# Reshaping a nanobody interface on peptide deformylase

The target is peptide deformylase from Eubacteriales: MVRPIVKDKFLLSQKSAPADKNDLQTAQDMVETIAAHAEECVGMAANMIGVLKRIIVFQDLNRYIVMINPVIKWASPETYETNEGCLCHEGAKNVTRHEEIDVEFLDMRMKKCRVKYSGITAEIIQHEMDHLEGILI

The starting binder is a nanobody: QVQLQESGGGLVQPGGSLRLSCAASGSISSINSMGWYRQAPGKQREPVAISTSDGSTIYAEPVKGRFTISRDNAQNKVYLQMNSLKPEDTAVYYCWLLDMVELEESWGQGTQVTVSS

Structure prediction before any mutation:
């Protein structure tokens, strides 16, 4: 199901709680919602559809990647400055991002995965994980 | 793995109608979304109409009230009825499928729709 994008700053500023198997429908809705916004959206956290659970989704080529309870286990000392926007609010903000990250998460089968990311994908993951902490970016 | 074949494009006068059809074949999960995207010259590909995995329909604002998406799940086909066509609807229209088990999208080769007097 495609869900409405949340603009309420109070809800978006809340920290998200751990997700479990009962939240898998939310992850499916996030995938369909991001596909419906493909011309303007490359990643999404669950709070952007009003669900305060630790789920992020992003597109990688022709595939959607779902990360449940993602944790950055390692981040490179090398960082860079960038300017990022979000569907939930107007404008963009300058942020500092790590060049590489090592992420541990659960997939849609609740199976543990650990993957290293760099480049734009690493930036997208870090952006969406900020939403899980209630950071408005 | 998944093949999408569009048909029904062509040249039509402003105010006219066209019906696009798309047949999906190959290894398709029973849970999927299908729809239509379009790309006009010099523009990014954009969603037009989507039939979600739960049967809900979503339309882009410029086509609401003029276009209707429908599906035949038994035959894995999706249709786009386009009425009251305008010159700004001129684009290549792509059939799209999102497999909700594999989380993988597939695209057709596209069919040209031209609205011109």
């Amino acid at each position: 199901m495609v869900r409405p994008i949340v603009k309420d700053k109070f809800l978006l500023s809340q920290k998200s709680a751990p997700a479990d198997k009962n939240d898998l429908q939310t992850a499916q809705d996030m995938v369909e919602t991001i596909a419906a916004h493909a011309e303007e959206c490359v990643g999404m956290a669950a709070n952007m559809i009003g669900v305060l659970k630790r789920i992020i989704v992003f597109q990688d080529l022709n595939r959607y990647i779902v990360m449940i309870n993602p944790v950055i286990k390692w981040a490179s000392p090398e960082t860079y400055e960038t300017n990022e926007g979000c569907l939930c609010h107007e404008g963009a903000k300058n942020v500092t991002r790590h060049e590489e990250i090592d992420v541990e998460f659960l997939d849609m089968r609740m199976k543990k995965c650990r993957v290293k990311y760099s480049g734009i994908t690493a930036e997208i993951i870090q952006h969406e994980m900020d939403h899980l902490e209630g950071i408005l970016i | 793995q998944v093949q999408l074949q569009e048909s029904g494009g062509g040249l039509v006068q402003p105010g006219g109608s066209l019906r696009l059809s798309c047949a999906a074949s190959g290894s398709i999960s029973s849970i999927n979304s299908m729809g239509w995207y379009r790309q006009a010259p010099g523009k990014q590909r954009e969603p037009v109409a989507i039939s979600t995995s739960d049967g809900s329909t979503i339309y882009a604002e410029p086509v609401k009230g003029r276009f209707t998406i429908s599906r035949d799940n038994a035959q894995n086909k999706v249709y786009l009825q386009m009425n009251s066509l305008k010159p700004e609807d001129t684009a290549v229209y792509y059939c799209w499928l999102l497999d909700m088990v594999e989380l993988e999208e597939s695209w057709g080769q596209g069919t040209q729709v031209t609205v011109s007097s």

The site centres on a target helix bearing Gln28, Val31, Glu32, Ala35 and Ala36, with Glu39 in the loop beyond. The nanobody's CDR1 and CDR2 hydrogen-bond to Glu32, and CDR2 also covers the target's Met1 and Val2. CDR3 reaches from the helix to a strand and adjoining loop, pairing backbone to backbone with target Tyr64 and Asn62. Numbering is sequential along each chain and follows no antibody scheme.

All structures and binding outcomes here come from computation, not experiment. Each round modifies the best design so far, called the working design.

## 1. Glutamate 105 to glutamine

Changing glutamate 105 to glutamine in CDR3 is predicted to boost binding. The glutamate hydrogen-bonds to target Gln59 and rests against Asn62. Glutamine keeps the backbone bond to Asn62 but gives up Gln59 and lies against Tyr64. Elsewhere, binder Glu46 meets target Glu39, and binder Glu104 loses its hydrogen bond to Asn62. A neutral amide may sit more comfortably than a carboxylate beside the aromatic ring. Gln105 enters the working design.

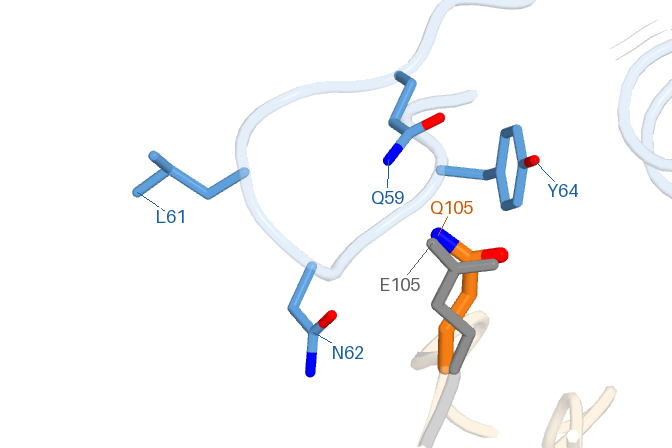
Glutamate 105 to glutamine, with the old side chain gray, the new one orange, and target Gln59, Asn62 and Tyr64 blue. Throughout, dashed lines are the polar contacts of just the one model drawn; the discussion ignores those that don't recur across predictions.

## 2. Leucine 103 to arginine

The change of leucine 103 to arginine, also in CDR3, is predicted to be deleterious. Leucine nestles against target Val31 and Tyr64 and pairs with the Tyr64 backbone. Arginine keeps all this and reaches target Met108. Binder Met100 gains a backbone hydrogen bond to target Gln28, while binder Thr52 leaves Glu32. Arginine's long stem probably imitates leucine in part, at the cost of bringing charge into a hydrophobic patch. Leucine stays.

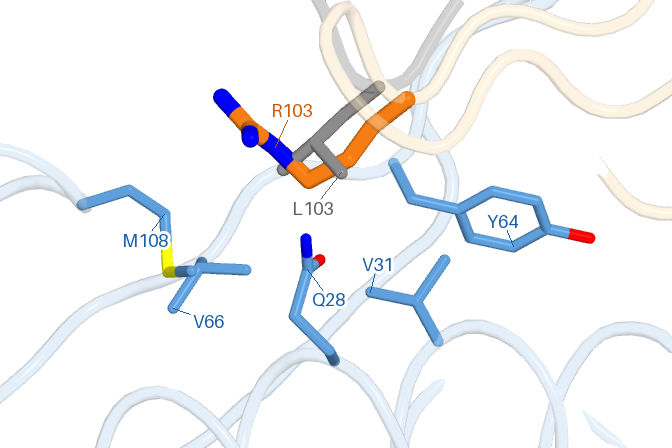
Leucine 103 to arginine, beside target Val31, Tyr64, Val66 and Met108.

## 3. Threonine 52 to alanine

In CDR2, threonine 52 to alanine is predicted to be neutral. Threonine leans on target Glu32, whereas alanine only grazes Glu32 and Val2, and binder Leu98 picks up target Val31. Either the threonine contact is worth little or the new packing compensates. The working design keeps Thr52.

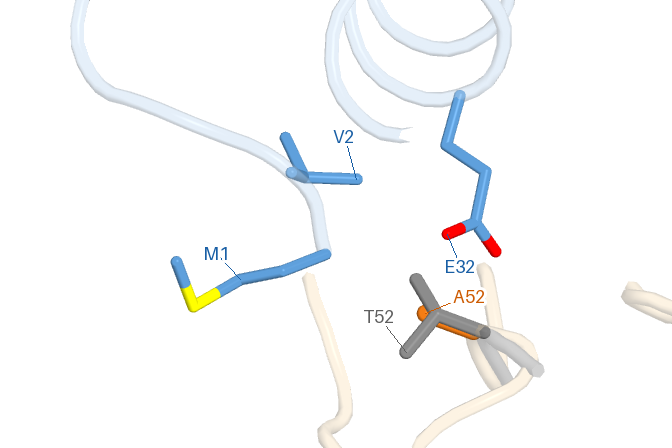
Threonine 52 to alanine, with target Met1, Val2 and Glu32.

## 4. Leucine 98 to glutamine and glutamate 104 to glutamine

Together, leucine 98 to glutamine and glutamate 104 to glutamine are predicted to diminish binding sharply. In the working design's CDR3, Leu98 sits against target Tyr64 and Glu104 forms a salt bridge with target Arg63. The variant cannot be placed reliably on the target, so its contacts are unknown. Lost hydrophobic packing, lost charge pairing or both could be responsible, and neither change is kept.

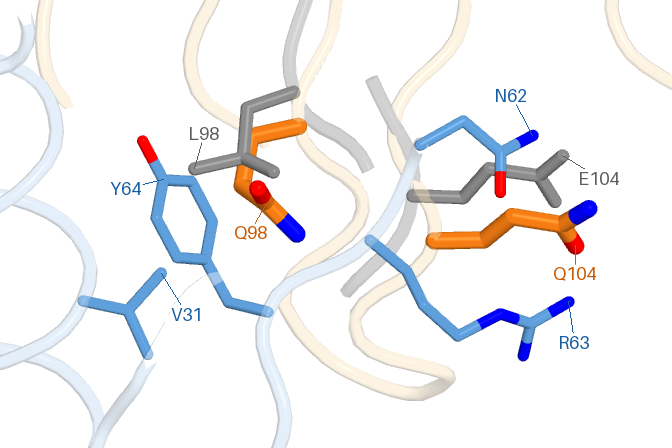
Leucine 98 to glutamine and glutamate 104 to glutamine, near target Val31, Asn62, Arg63 and Tyr64.

## 5. Isoleucine 50 to tyrosine

Taking isoleucine 50 to tyrosine in CDR2 is predicted to diminish binding. Both side chains cover target Ala36, and tyrosine adds a hydrogen bond to the Ala35 backbone. However, binder Glu46, Thr52 and Gln105 lose their packing against target Glu39, Glu32 and Tyr64, respectively, although binder Glu104 regains its bond to Asn62. The larger ring may nudge the whole nanobody off its seat on the helix. Ile50 remains.

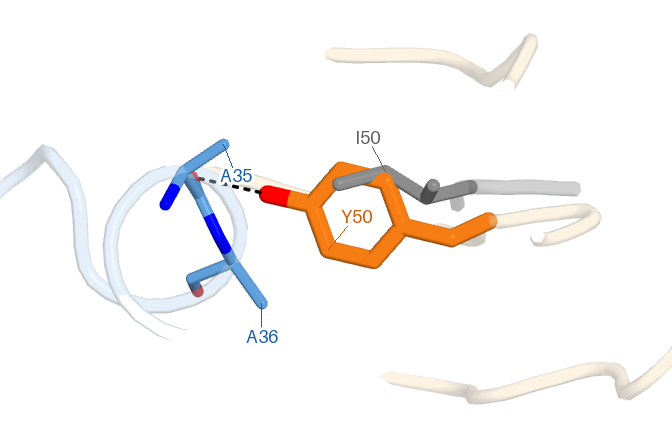
Isoleucine 50 to tyrosine, next to target Ala35 and Ala36.

## 6. Leucine 103 to aspartate

Leucine 103 to aspartate is predicted to be strongly deleterious. No dependable model of the complex emerges to compare with leucine's fit against target Val31 and Tyr64. Aspartate holds its charge close to the backbone, and stripping away its water on this nonpolar surface is probably expensive. The change is dropped.

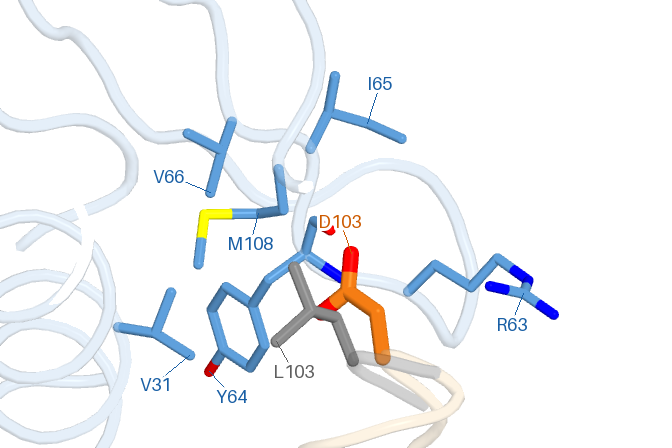
Leucine 103 to aspartate, overlaid on the earlier design's pose, with target Val31, Tyr64, Val66 and Met108.

## 7. Tryptophan 96 to phenylalanine

At the base of CDR3, tryptophan 96 to phenylalanine is predicted to be deleterious. The indole reaches target Ala35, but the smaller ring makes no lasting contact. Binder Ser33 also loses its hydrogen bond to target Glu32, and framework Glu46 and Pro47 part from target Glu39. New contacts from binder Leu98 to Val31 and Glu32, and a hydrogen bond from binder Gln105 to Tyr64, do not make up the difference. Tryptophan's bulk seems to support the surrounding interface, and it is retained.

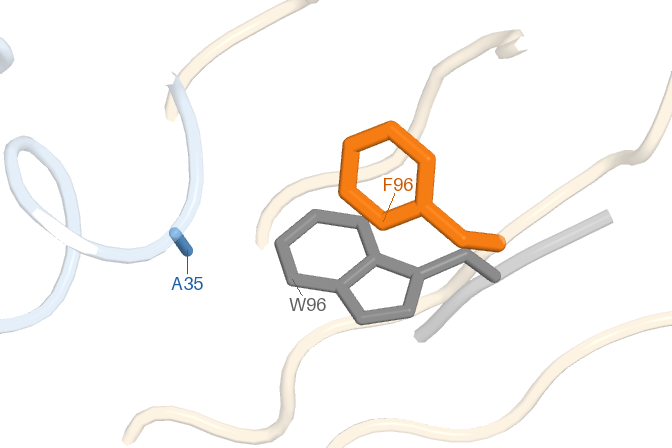
Tryptophan 96 to phenylalanine, with target Ala35.

## 8. Leucine 103 to isoleucine

Switching leucine 103 to isoleucine is predicted to diminish binding greatly. Isoleucine retains the packing against target Val31 and Tyr64 as well as the backbone bond. Binder Leu98 gains Val31, and binder Glu46 loses target Glu39. These small differences do not explain so large a drop, though branching at the beta carbon might fit poorly here. The working design keeps leucine.

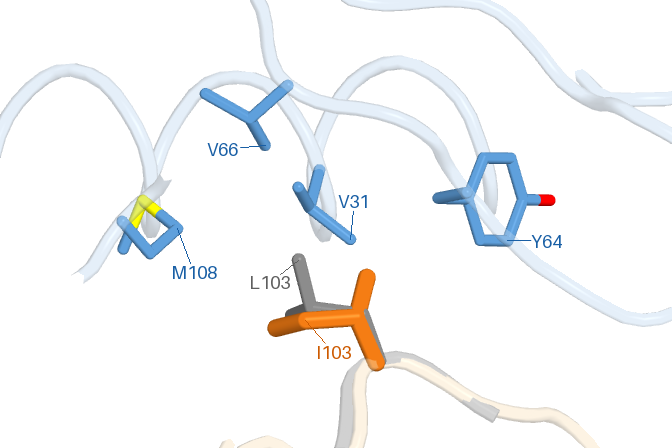
Leucine 103 to isoleucine, among target Val31, Tyr64, Val66 and Met108.

## 9. Glutamate 104 to aspartate

Shortening glutamate 104 to aspartate is predicted to be neutral. The salt bridge to target Arg63 disappears, and aspartate merely brushes Asn62 and Arg63. That bridge therefore seems to contribute little, which casts suspicion on the Leu98 change in round 4, although aspartate preserves a charge that glutamine does not. Glu104 stays.

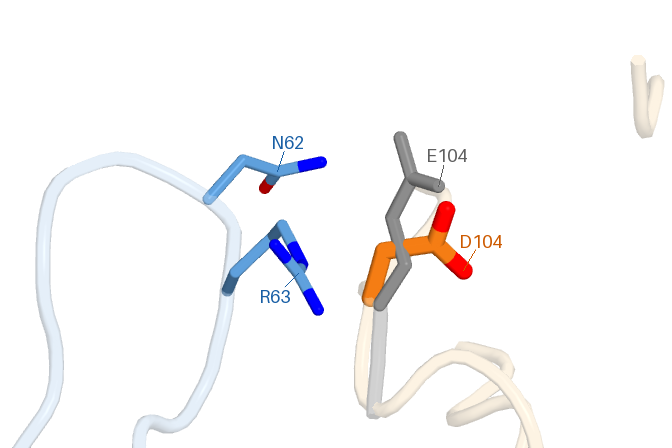
Glutamate 104 to aspartate, beside target Asn62 and Arg63.

## 10. Serine 53 to isoleucine and methionine 100 to valine

Combining serine 53 to isoleucine in CDR2 with methionine 100 to valine in CDR3 is predicted to be highly deleterious. Ser53 hydrogen-bonds to target Glu32 through both backbone and hydroxyl, while Met100 stretches across target Gln28, Val31 and Glu32. The variant has no trustworthy bound arrangement. Isoleucine lacks the hydroxyl and valine lacks methionine's reach, so either could be at fault. Both are discarded.

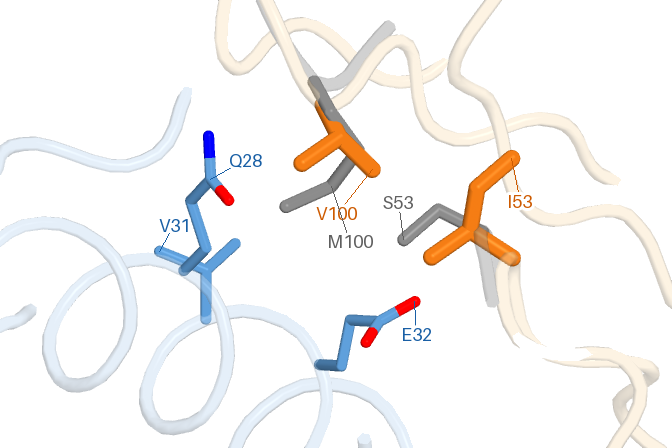
Serine 53 to isoleucine and methionine 100 to valine, with target Gln28, Val31 and Glu32.

## 11. Leucine 98 to lysine

Changing leucine 98 to lysine is predicted to diminish binding severely. Leucine contacts target Tyr64, but with lysine the nanobody's position becomes uncertain. Read alongside round 4, this suggests that the position needs a nonpolar side chain, perhaps because a polar tip is shielded from water without finding a partner. Leu98 is kept.

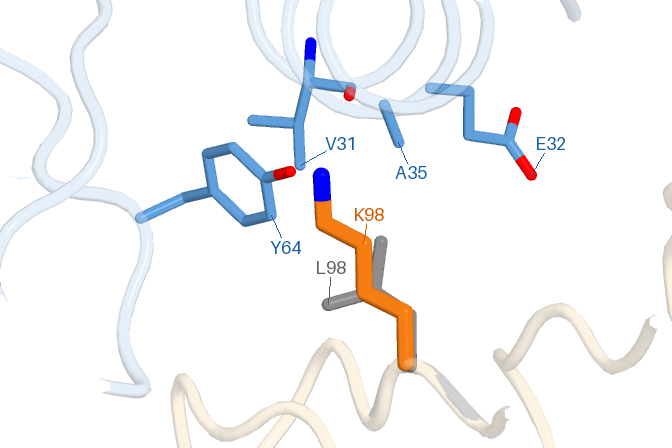
Leucine 98 to lysine, superimposed on the earlier design's pose, near target Val31, Glu32, Ala35 and Tyr64.

## 12. Isoleucine 58 to valine

In CDR2, isoleucine 58 to valine is predicted to be beneficial. Valine is one carbon smaller and still touches target Val2, while binder Leu103 now extends its packing to target Val66. The trimmed side chain may let the nanobody settle a little differently, though the local contacts offer no clear explanation. Val58 joins Gln105 in the working design.

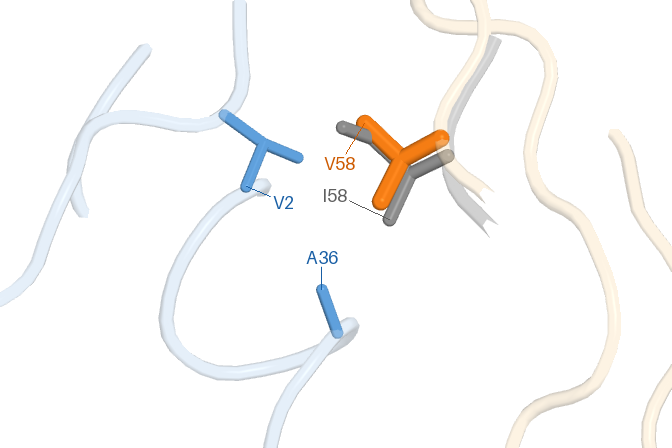
Isoleucine 58 to valine, with target Val2 and Ala36.

## 13. Serine 33 to proline and leucine 103 to asparagine

Serine 33 to proline in CDR1, paired with leucine 103 to asparagine, is predicted to be strongly deleterious. Proline touches target Glu32 but cannot donate serine's hydrogen bond. Asparagine holds on to target Val31 and Tyr64, backbone bond included, but loses Val66. Binder Met100 also comes away from Val31 and Glu32. Both the polar and the hydrophobic anchors appear disturbed, and the blame cannot be divided. Neither change goes forward.

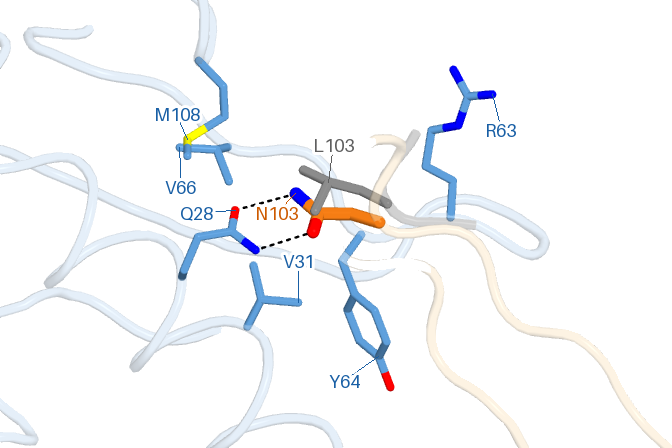
Leucine 103 to asparagine, beside target Val31, Tyr64 and Val66.

## 14. Threonine 52 to histidine

Threonine 52 to histidine is predicted to diminish binding steeply. In the current working design, threonine lies against target Met1 and Glu32, whereas the histidine variant yields no convincing complex. Since alanine is tolerated in round 3, crowding by the imidazole ring is a likelier cause than loss of threonine's contacts. Thr52 remains.

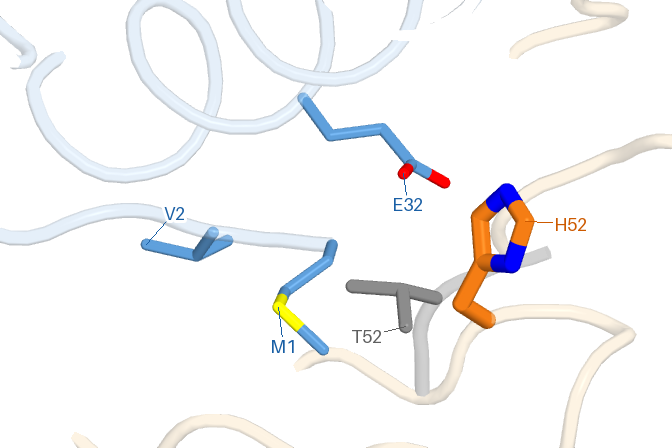
Threonine 52 to histidine, placed on the earlier design's pose, with target Met1, Val2 and Glu32.

## 15. Asparagine 32 to histidine and glutamate 102 to threonine

Asparagine 32 to histidine in CDR1, paired with glutamate 102 to threonine in CDR3, is predicted to boost binding. Binder position 32 has no persistent target contact before or after. Glu102 only skims target Arg63, whereas Thr102 hydrogen-bonds to it through the backbone, and framework Trp107 gains a hydrogen bond to target Asn62. This suggests a better-seated CDR3, but neither change is tested alone, and His32 could act indirectly. Both are carried forward.

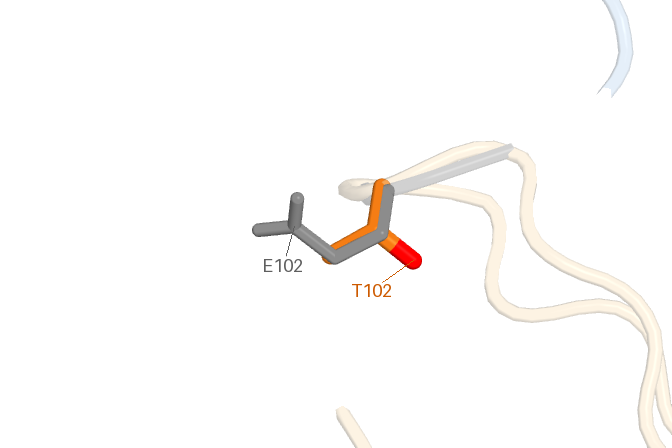
Glutamate 102 to threonine, with no target residue near enough to be drawn.

## The resulting design and what the target wants

The best design overall is the one from round 15: QVQLQESGGGLVQPGGSLRLSCAASGSISSIHSMGWYRQAPGKQREPVAISTSDGSTVYAEPVKGRFTISRDNAQNKVYLQMNSLKPEDTAVYYCWLLDMVTLEQSWGQGTQVTVSS

It carries His32, Val58, Thr102 and Gln105. Its interface is modelled with confidence, and it is predicted to bind far better than the starting nanobody.

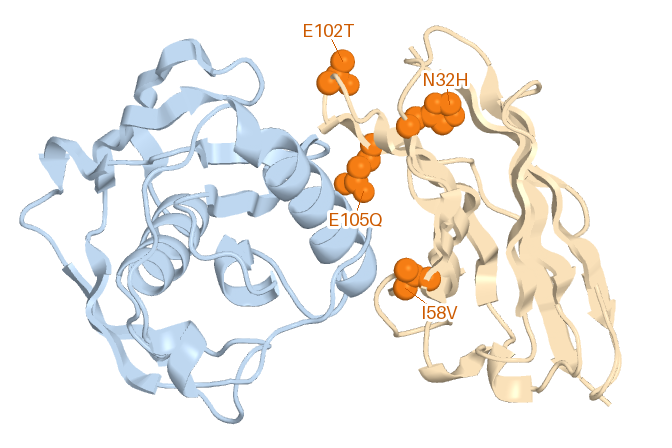
The whole final complex, with the target pale blue, the binder pale orange, and side chains that differ from the start as orange spheres.

The predictions favor a hydrophobic core over target Val31, Tyr64 and Val66, supplied by binder Leu98, Met100 and Leu103. Shape seems to matter as much as hydrophobicity at 103, where even isoleucine fares badly. Over the target's small Ala35 and Ala36, they favor a large aromatic at binder position 96 and a moderate aliphatic at 50. Target Glu32 takes hydrogen bonds from binder Ser33 and Ser53, which look worth preserving, although they, like Met100, are only changed in pairs. Near the target's N-terminus, compact side chains suit binder positions 52 and 58.

Along target Asn62 to Tyr64, the predictions favor backbone hydrogen bonding and neutral glutamine at binder position 105, while the salt bridge from position 104 appears dispensable. They argue against charge in the hydrophobic core, rings at binder positions 50 and 52, and any added hydrogen bond that costs packing elsewhere.